Changing a nanobody against Cas2

The target is the CRISPR-associated endoribonuclease Cas2 from Chloroflexota: MRTLLIYDIVDDRIRGKVADLCLDYALKRLQYSAFIGDIPRTLSEELWLKISKLVLNQEHSIEMIPICAKDWADHRSSSGKPKPIPIVADDDDGWGERSDDDDQ

The starting nanobody, numbered sequentially along its chain, is: EVQLVESGGGVVQPGGSLRLSCVASRIISSSNPMAWYRQTPGNQRDWLATIFSGDITQYADSVKGRFTVSRDNAKNTVYLQMNSLRPEDTALYYCRDADYDYWGQGTLVTVSS

Computed backbone of the complex, before any changes:
């Protein structure tokens, strides 16, 4: 069963533990705080319980969304980076960006 | 607290095989997922494989068909059998228990002629 997990967790340490747990359960990171994977329903339920325990008494929101094979086959994905802005006579490294990981 | 010790790394030629071991410092639940990762300098750790209860396994596409995860619960040990090794498999390899926030020292695998 394909499962999408999206979260917003305020505490950096807890957020890092949740990301590690998602990876341990064979989910793949899609974005900063978004994971997807195709794991049995019983394992996704086990993951939910473990995450729920980690975020107890923490400021958070979490969505776990099952996705059927048909809808997943129809999803669209796009990624890219803006072209560098031309600059004059400067080989400075004051531009450029990399995404931050939302785990420790 | 559980500590995990990785071993079995070494130098091997392309196409070769190695078996990595991950030994827990105490008995761990056979229901806990155990996962393998690898890391090259300057990069984040890459997930490779997980073994779940009932010996259900999943693999990253980059290693599927070449790597096999297994465990021996009597010995508190998880294994990673690596076959058909390639130079891009050169990395520091780690194991994890999903219930513990612990990263060991890892075991170095070098694939080079």
């Amino acid at each position: 069963m394909r499962t999408l997990l999206i979260y917003d967790i305020v505490d950096d340490r807890i957020r890092g533990k949740v990301a590690d747990l998602c990876l341990d359960y064979a989910l793949k990171r899609l974005q900063y705080s978004a994971f997807i994977g195709d794991i049995p329903r019983t394992l996704s339920e086990e993951l939910w319980l473990k995450i729920s325990k980690l975020v107890l008494n923490q400021e958070h929101s979490i969505e776990m969304i099952p996705i059927c094979a048909k809808d997943w086959a129809d999803h669209r994905s796009s990624s890219g980076k803006p072209k560098p802005i031309p600059i004059v006579a400067d080989d400075d490294d004051g531009w450029g960006e990399r995404s931050d990981d939302d785990d420790q | 607290e559980v500590q995990l010790v990785e071993s079995g790394g070494g130098v091997v030629q392309p196409g070769g095989s190695l078996r990595l071991s991950c030994v827990a410092s105490r008995i761990i639940s056979s229901s806990n997922p155990m996962a393998w990762y690898r890391q090259t300098p300057g990069n984040q750790r890459d997930w490779l494989a997980t073994i779940f209860s009932g010996d259900i396994t999943q693999y990253a596409d980059s290693v599927k068909g070449r790597f096999t995860v297994s465990r021996d619960n009597a010995k508190n040990t998880v294994y990673l059998q690596m076959n058909s090794l390639r130079p891009e498999d050169t990395a520091l390899y780690y194991c994890r228990d999903a219930d513990y926030d612990y990263w060991g020292q890892g075991t170095l695998v070098t694939v080079s002629s």

All structures and changes in binding here come from computation, not from measurement.

Q: With the starting design as parent, what does T50→I in the nanobody's CDR2 do?

A: It is predicted to impair binding severely. T50 hydrogen-bonds to the backbone of target D24, and the mutant has no reliable binding pose. Isoleucine is larger and has no hydroxyl, so either crowding or the missing bond could be responsible.

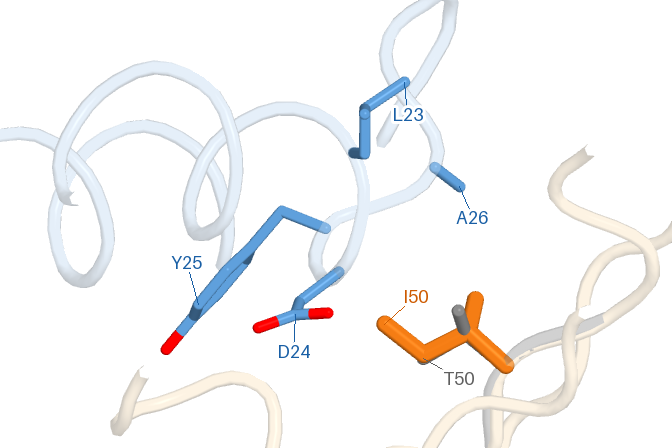
T50→I near target L23, D24, Y25 and A26, with the old side chain gray, the new one orange and target residues blue. Throughout, dashed lines are the polar contacts of just the one model drawn; the discussion ignores those that don't recur across predictions.

Q: What about D97→K, in CDR3?

A: Predicted binding falls sharply. Binder D97 has no lasting contact with Cas2, yet with lysine the nanobody cannot be placed with confidence. The contacts do not explain this, though reversing the charge might disturb the loop.

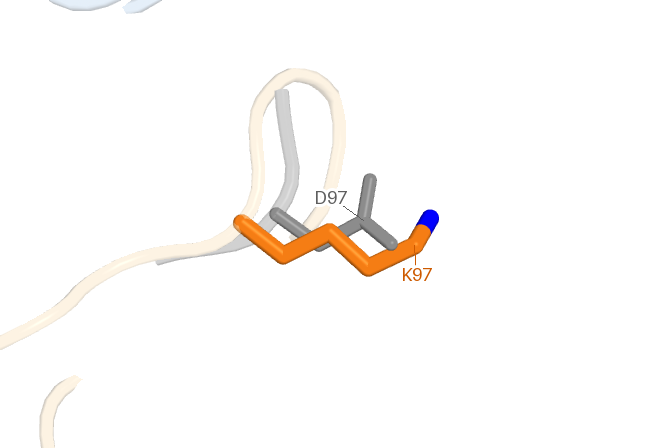
D97→K, with no target residue close enough to show.

Q: How does T50→V compare with the parent?

A: This change is expected to impair binding greatly. Valine has nearly the shape of threonine, with a methyl in place of the hydroxyl, and still no dependable pose emerges. That points to the hydrogen bond with target D24, more than size, as what matters.

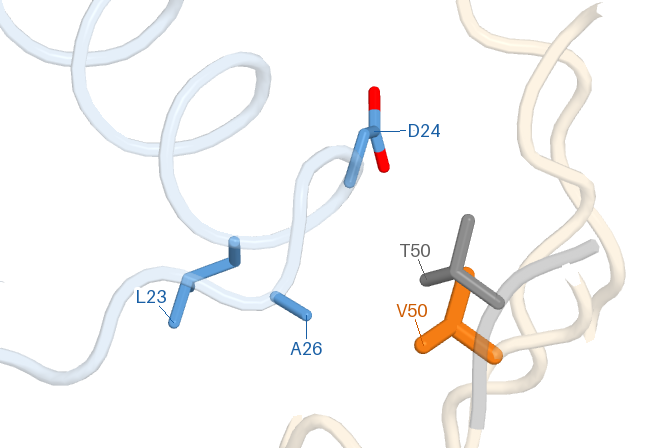
T50→V beside target L23, D24 and A26.

Q: What happens when CDR2 takes both T50→Y and F52→I?

A: The pair is predicted to impair binding badly. Binder F52 rests against target Y25 and L43, and the mutant removes its ring along with the threonine that bonds to target D24. The pose becomes uncertain, and the two effects cannot be separated here.

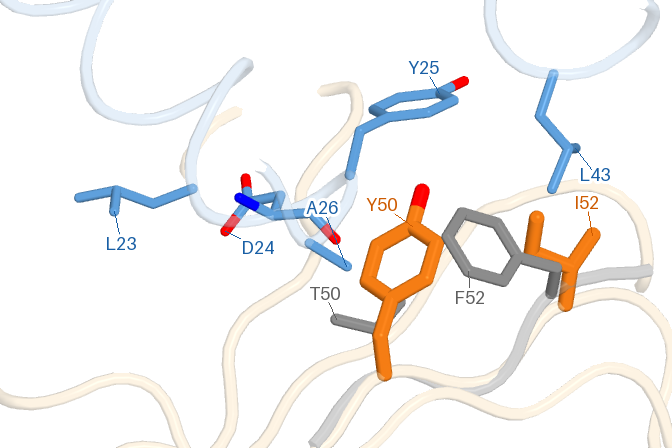
T50→Y and F52→I with target L23, D24, Y25, A26 and L43.

Q: Suppose P33→L in CDR1 is combined with R96→Y in CDR3?

A: Modelled binding is much weaker. In the parent, P33 touches target Y25, while R96 lies against target D20 and D24 and forms a salt bridge with D24. The mutant gives up a rigid proline and a positive charge, and either could account for its lack of a convincing pose.

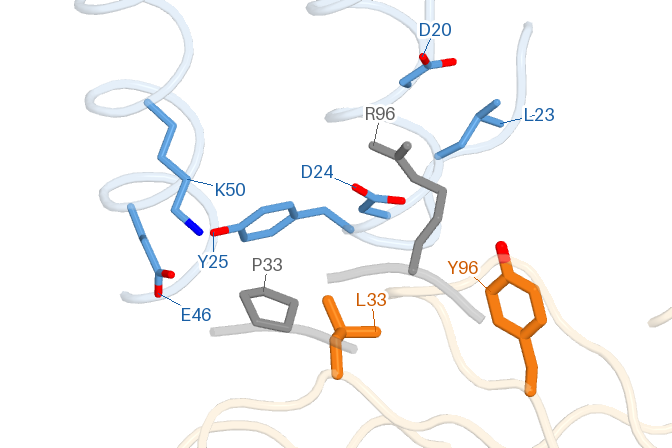
P33→L and R96→Y among target D20, L23, D24, Y25, E46 and K50.

Q: And T50→N together with F52→Y?

A: Together they are predicted to impair binding heavily. Asparagine can form hydrogen bonds, but its different reach may not suit the backbone of target D24. Tyrosine keeps the ring that met target Y25 and L43. With no trustworthy pose, neither change can be judged alone.

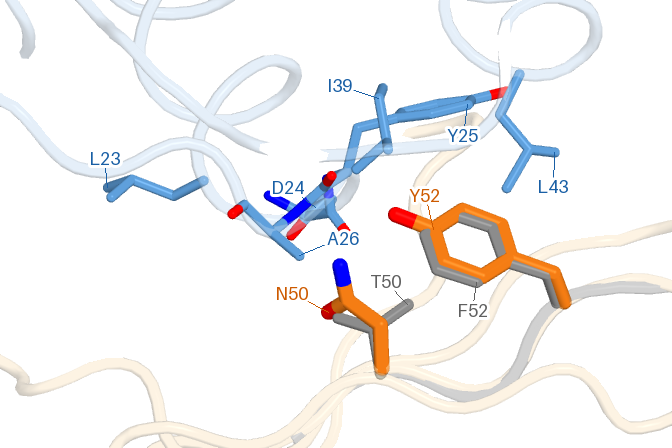
T50→N and F52→Y near target L23, D24, Y25, A26, I39 and L43.

Q: What does R96→L do?

A: A large loss of binding is predicted, and the pose is unresolved. Leucine offers hydrocarbon surface but cannot replace the salt bridge to target D24. The acidic pair D20 and D24 on this target helix probably needs a positive partner.

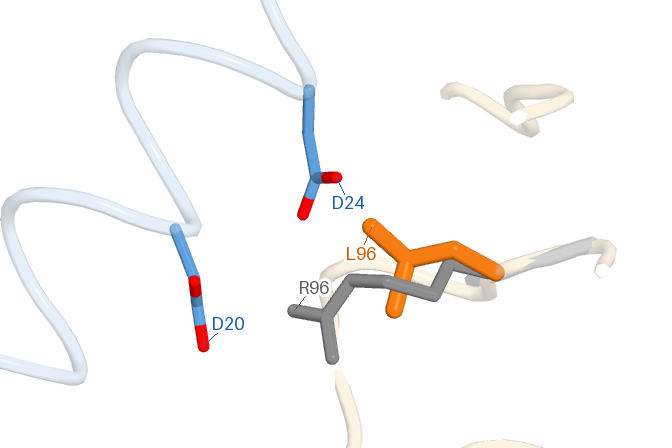
R96→L facing target D20 and D24.

Q: How does the nanobody respond to T50→G?

A: Glycine is predicted to impair binding strongly, leaving no well-defined complex. It cannot crowd the target, but it has no side chain to bond with target D24, and it may loosen the binder's strand. The parent is still the starting design.

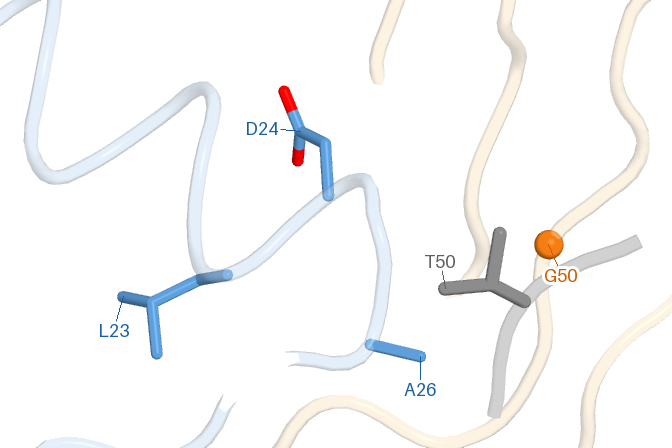
T50→G next to target L23, D24 and A26.

Q: What is the effect of F52→M?

A: It is predicted to impair binding. The methionine keeps contact with target L43 and reaches I39, but loses Y25. Elsewhere, binder D101 gains a salt bridge to target K17, which does not make up the difference. A flat ring seems to suit target Y25 better than a flexible chain.

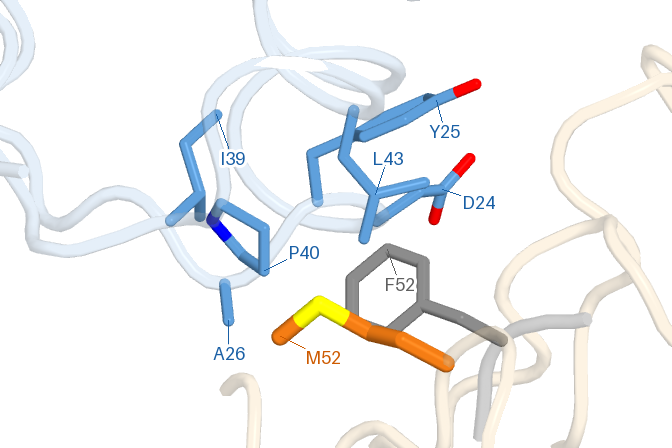
F52→M with target D24, Y25, A26, I39, P40 and L43.

Q: What follows from D97→E?

A: This mutant is predicted to improve binding and becomes the parent. Neither acid stays in contact with Cas2, so the effect is presumably indirect. Binder D61 gains a salt bridge with target K28, while binder D101 stops touching target K17. Keeping the negative charge on a longer side chain may shift how the nanobody sits.

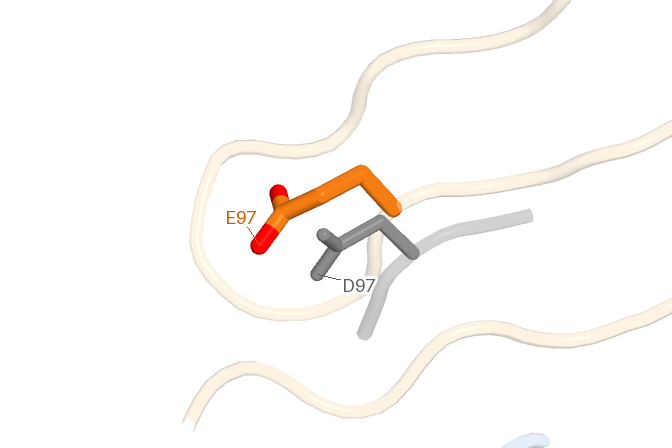
D97→E, with no target residue within drawing range.

Q: With E97 in place, what does F52→M do?

A: Here it is predicted to impair binding severely. The ring against target Y25 and L43 is removed, and this time no reliable pose remains. The direction matches the earlier result, though the contacts do not explain the larger loss.

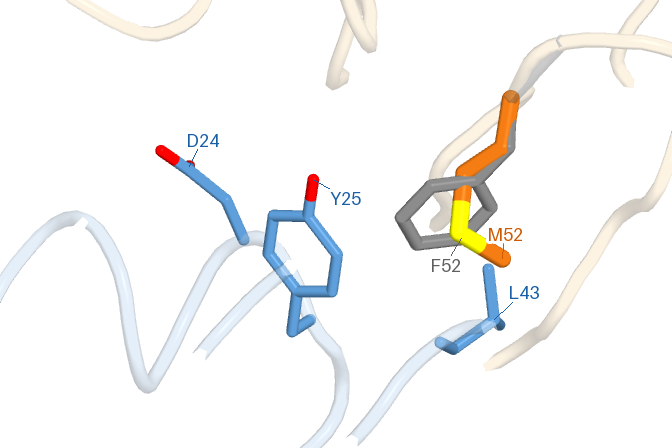
F52→M beside target D24, Y25 and L43.

Q: How does T50→Y fare on this parent?

A: Computed binding drops steeply. The parent's T50 both touches target D24 and bonds to its backbone, whereas the mutant cannot be positioned with any certainty. Tyrosine has a hydroxyl, but at the far end of a bulky ring, probably too distant to make the same bond.

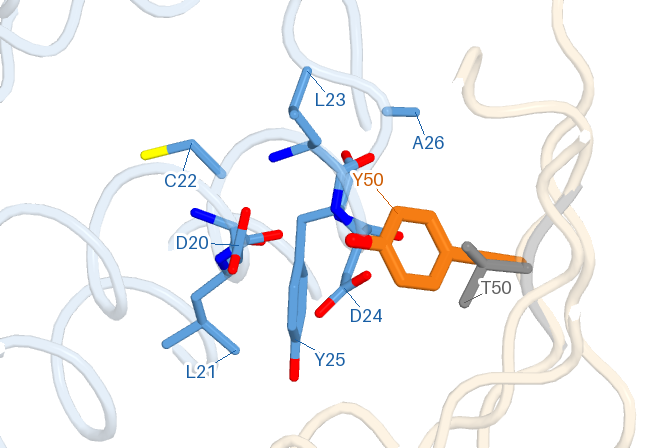
T50→Y alongside target residues D20 through A26.

Q: What about Q58→R, in CDR2?

A: Predicted binding is essentially unchanged, and the change is not kept. Like glutamine, arginine touches target A26, and it adds a hydrogen bond to the backbone of target D38. Binder F52 and D101 pick up contacts with target A26 and K17 respectively, while T50 loses its packing against target D24. An extra hydrogen bond need not bring a net gain.

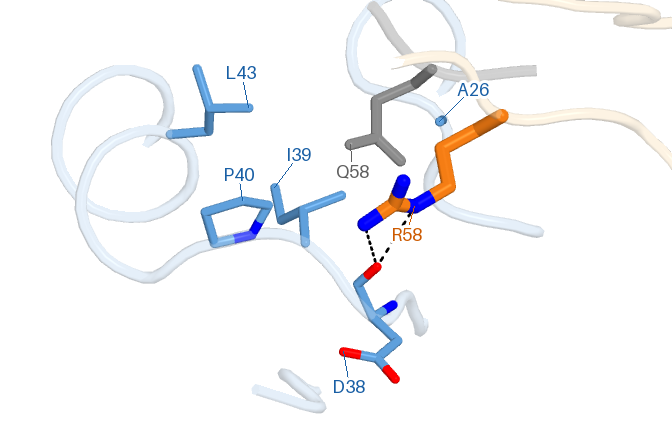
Q58→R near target A26, D38, I39, P40 and L43.

Q: What happens with R96→H?

A: Histidine is predicted to impair binding greatly, and the model settles on no clear pose. It is shorter than arginine and mostly uncharged at neutral pH, so it is unlikely to maintain the salt bridge with target D24.

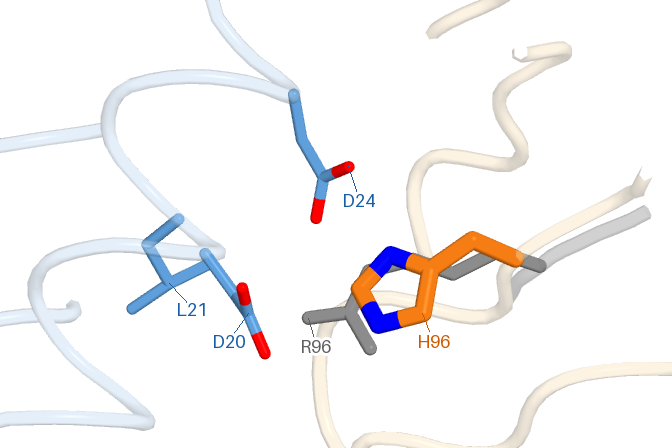
R96→H opposite target D20, L21 and D24.

Q: What do F52→Y and I56→Q, both in CDR2, do together?

A: They are predicted to improve binding, and both pass into the new parent. Y52 keeps the ring against target Y25 and L43 and adds a hydrogen bond to the backbone of target D24. Q56 rests on target L43, which isoleucine only grazed. Binder P33 now touches target K50, and binder S53 bonds to target E46, although the D61 salt bridge to target K28 and the packing of T50 on target D24 are lost.

Neither change can take the credit alone. Since Y52 is accommodated here, T50→N is the likelier cause of the earlier loss when those two were paired.

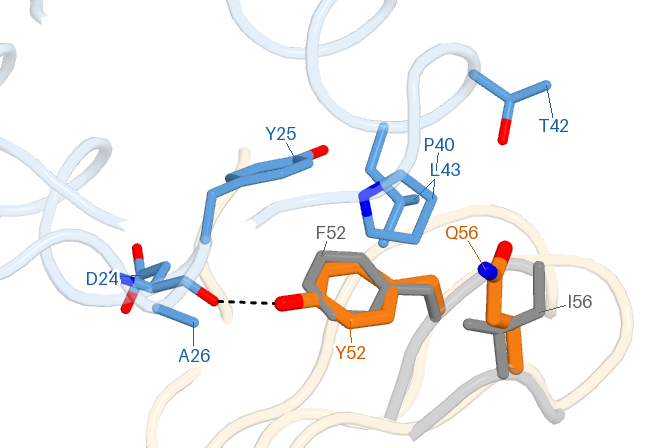
F52→Y and I56→Q with target D24, Y25, A26, P40, T42 and L43.

Q: What does R96→Y do on this parent?

A: It is expected to impair binding by a wide margin, with no credible pose. Tyrosine, like leucine and histidine, lacks the full positive charge that arginine brings to target D20 and D24. This suggests it could have caused the loss in the earlier double mutant without P33→L.

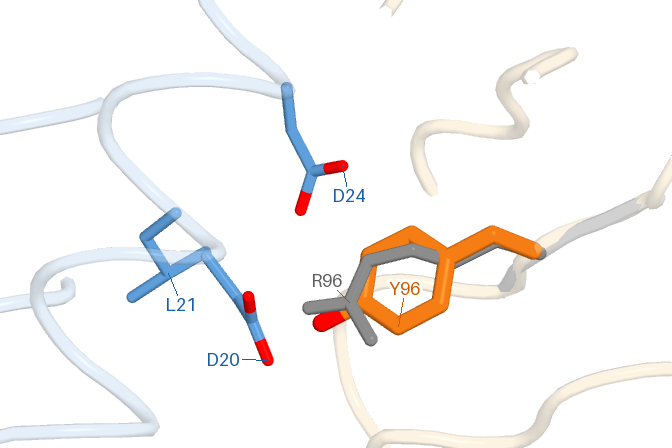
R96→Y near target D20, L21 and D24.

Q: How does Q58→M turn out?

A: Methionine is predicted to improve binding and is kept. In this parent, Q58 bonds to the backbone of target Y25 and touches target A26 and L43. M58 gives up the bond, keeps both packing contacts and reaches target I39 and P40. Covering this nonpolar patch appears to be worth more than the polar bonds that glutamine or arginine made.

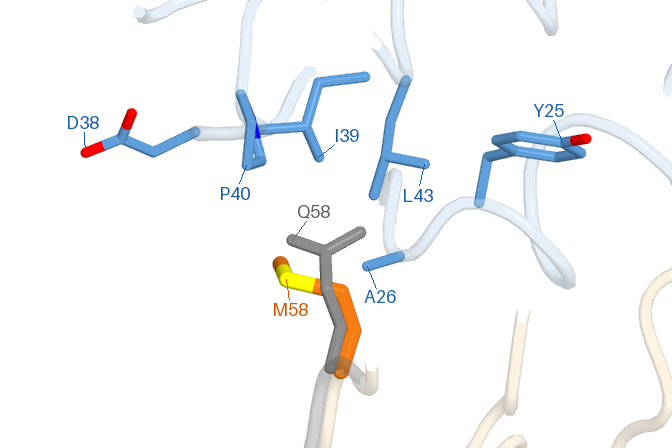
Q58→M among target Y25, A26, D38, I39, P40 and L43.

That mutant is the best design overall. It carries D97→E, F52→Y, I56→Q and Q58→M, has a confidently modelled interface, and is predicted to bind far better than the start.

Its sequence is: EVQLVESGGGVVQPGGSLRLSCVASRIISSSNPMAWYRQTPGNQRDWLATIYSGDQTMYADSVKGRFTVSRDNAKNTVYLQMNSLRPEDTALYYCREADYDYWGQGTLVTVSS

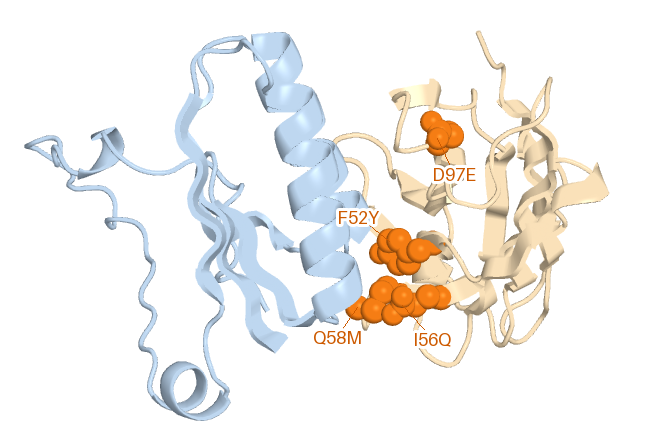
The whole final complex, with Cas2 pale blue, the nanobody pale orange and the side chains that differ from the start as orange spheres.

So what does this target want? The predictions favor a binder built around target D24, with a short hydroxyl-bearing threonine at binder position 50 for its backbone and arginine at 96 for its charge. Framework Y37 also bonds to target D24, W47 holds target L23 and A26, and binder D99 pairs with target K50, though none of these was varied.

Beside that polar center, the predictions favor an aromatic ring at binder position 52 against target Y25 and L43, best as tyrosine together with Q56. They also favor a flexible nonpolar methionine at 58 over target A26, I39, P40 and L43, and glutamate at 97, just outside the interface. The changes to avoid are replacing T50, removing the positive charge at 96, giving up the ring at 52 and putting lysine at 97.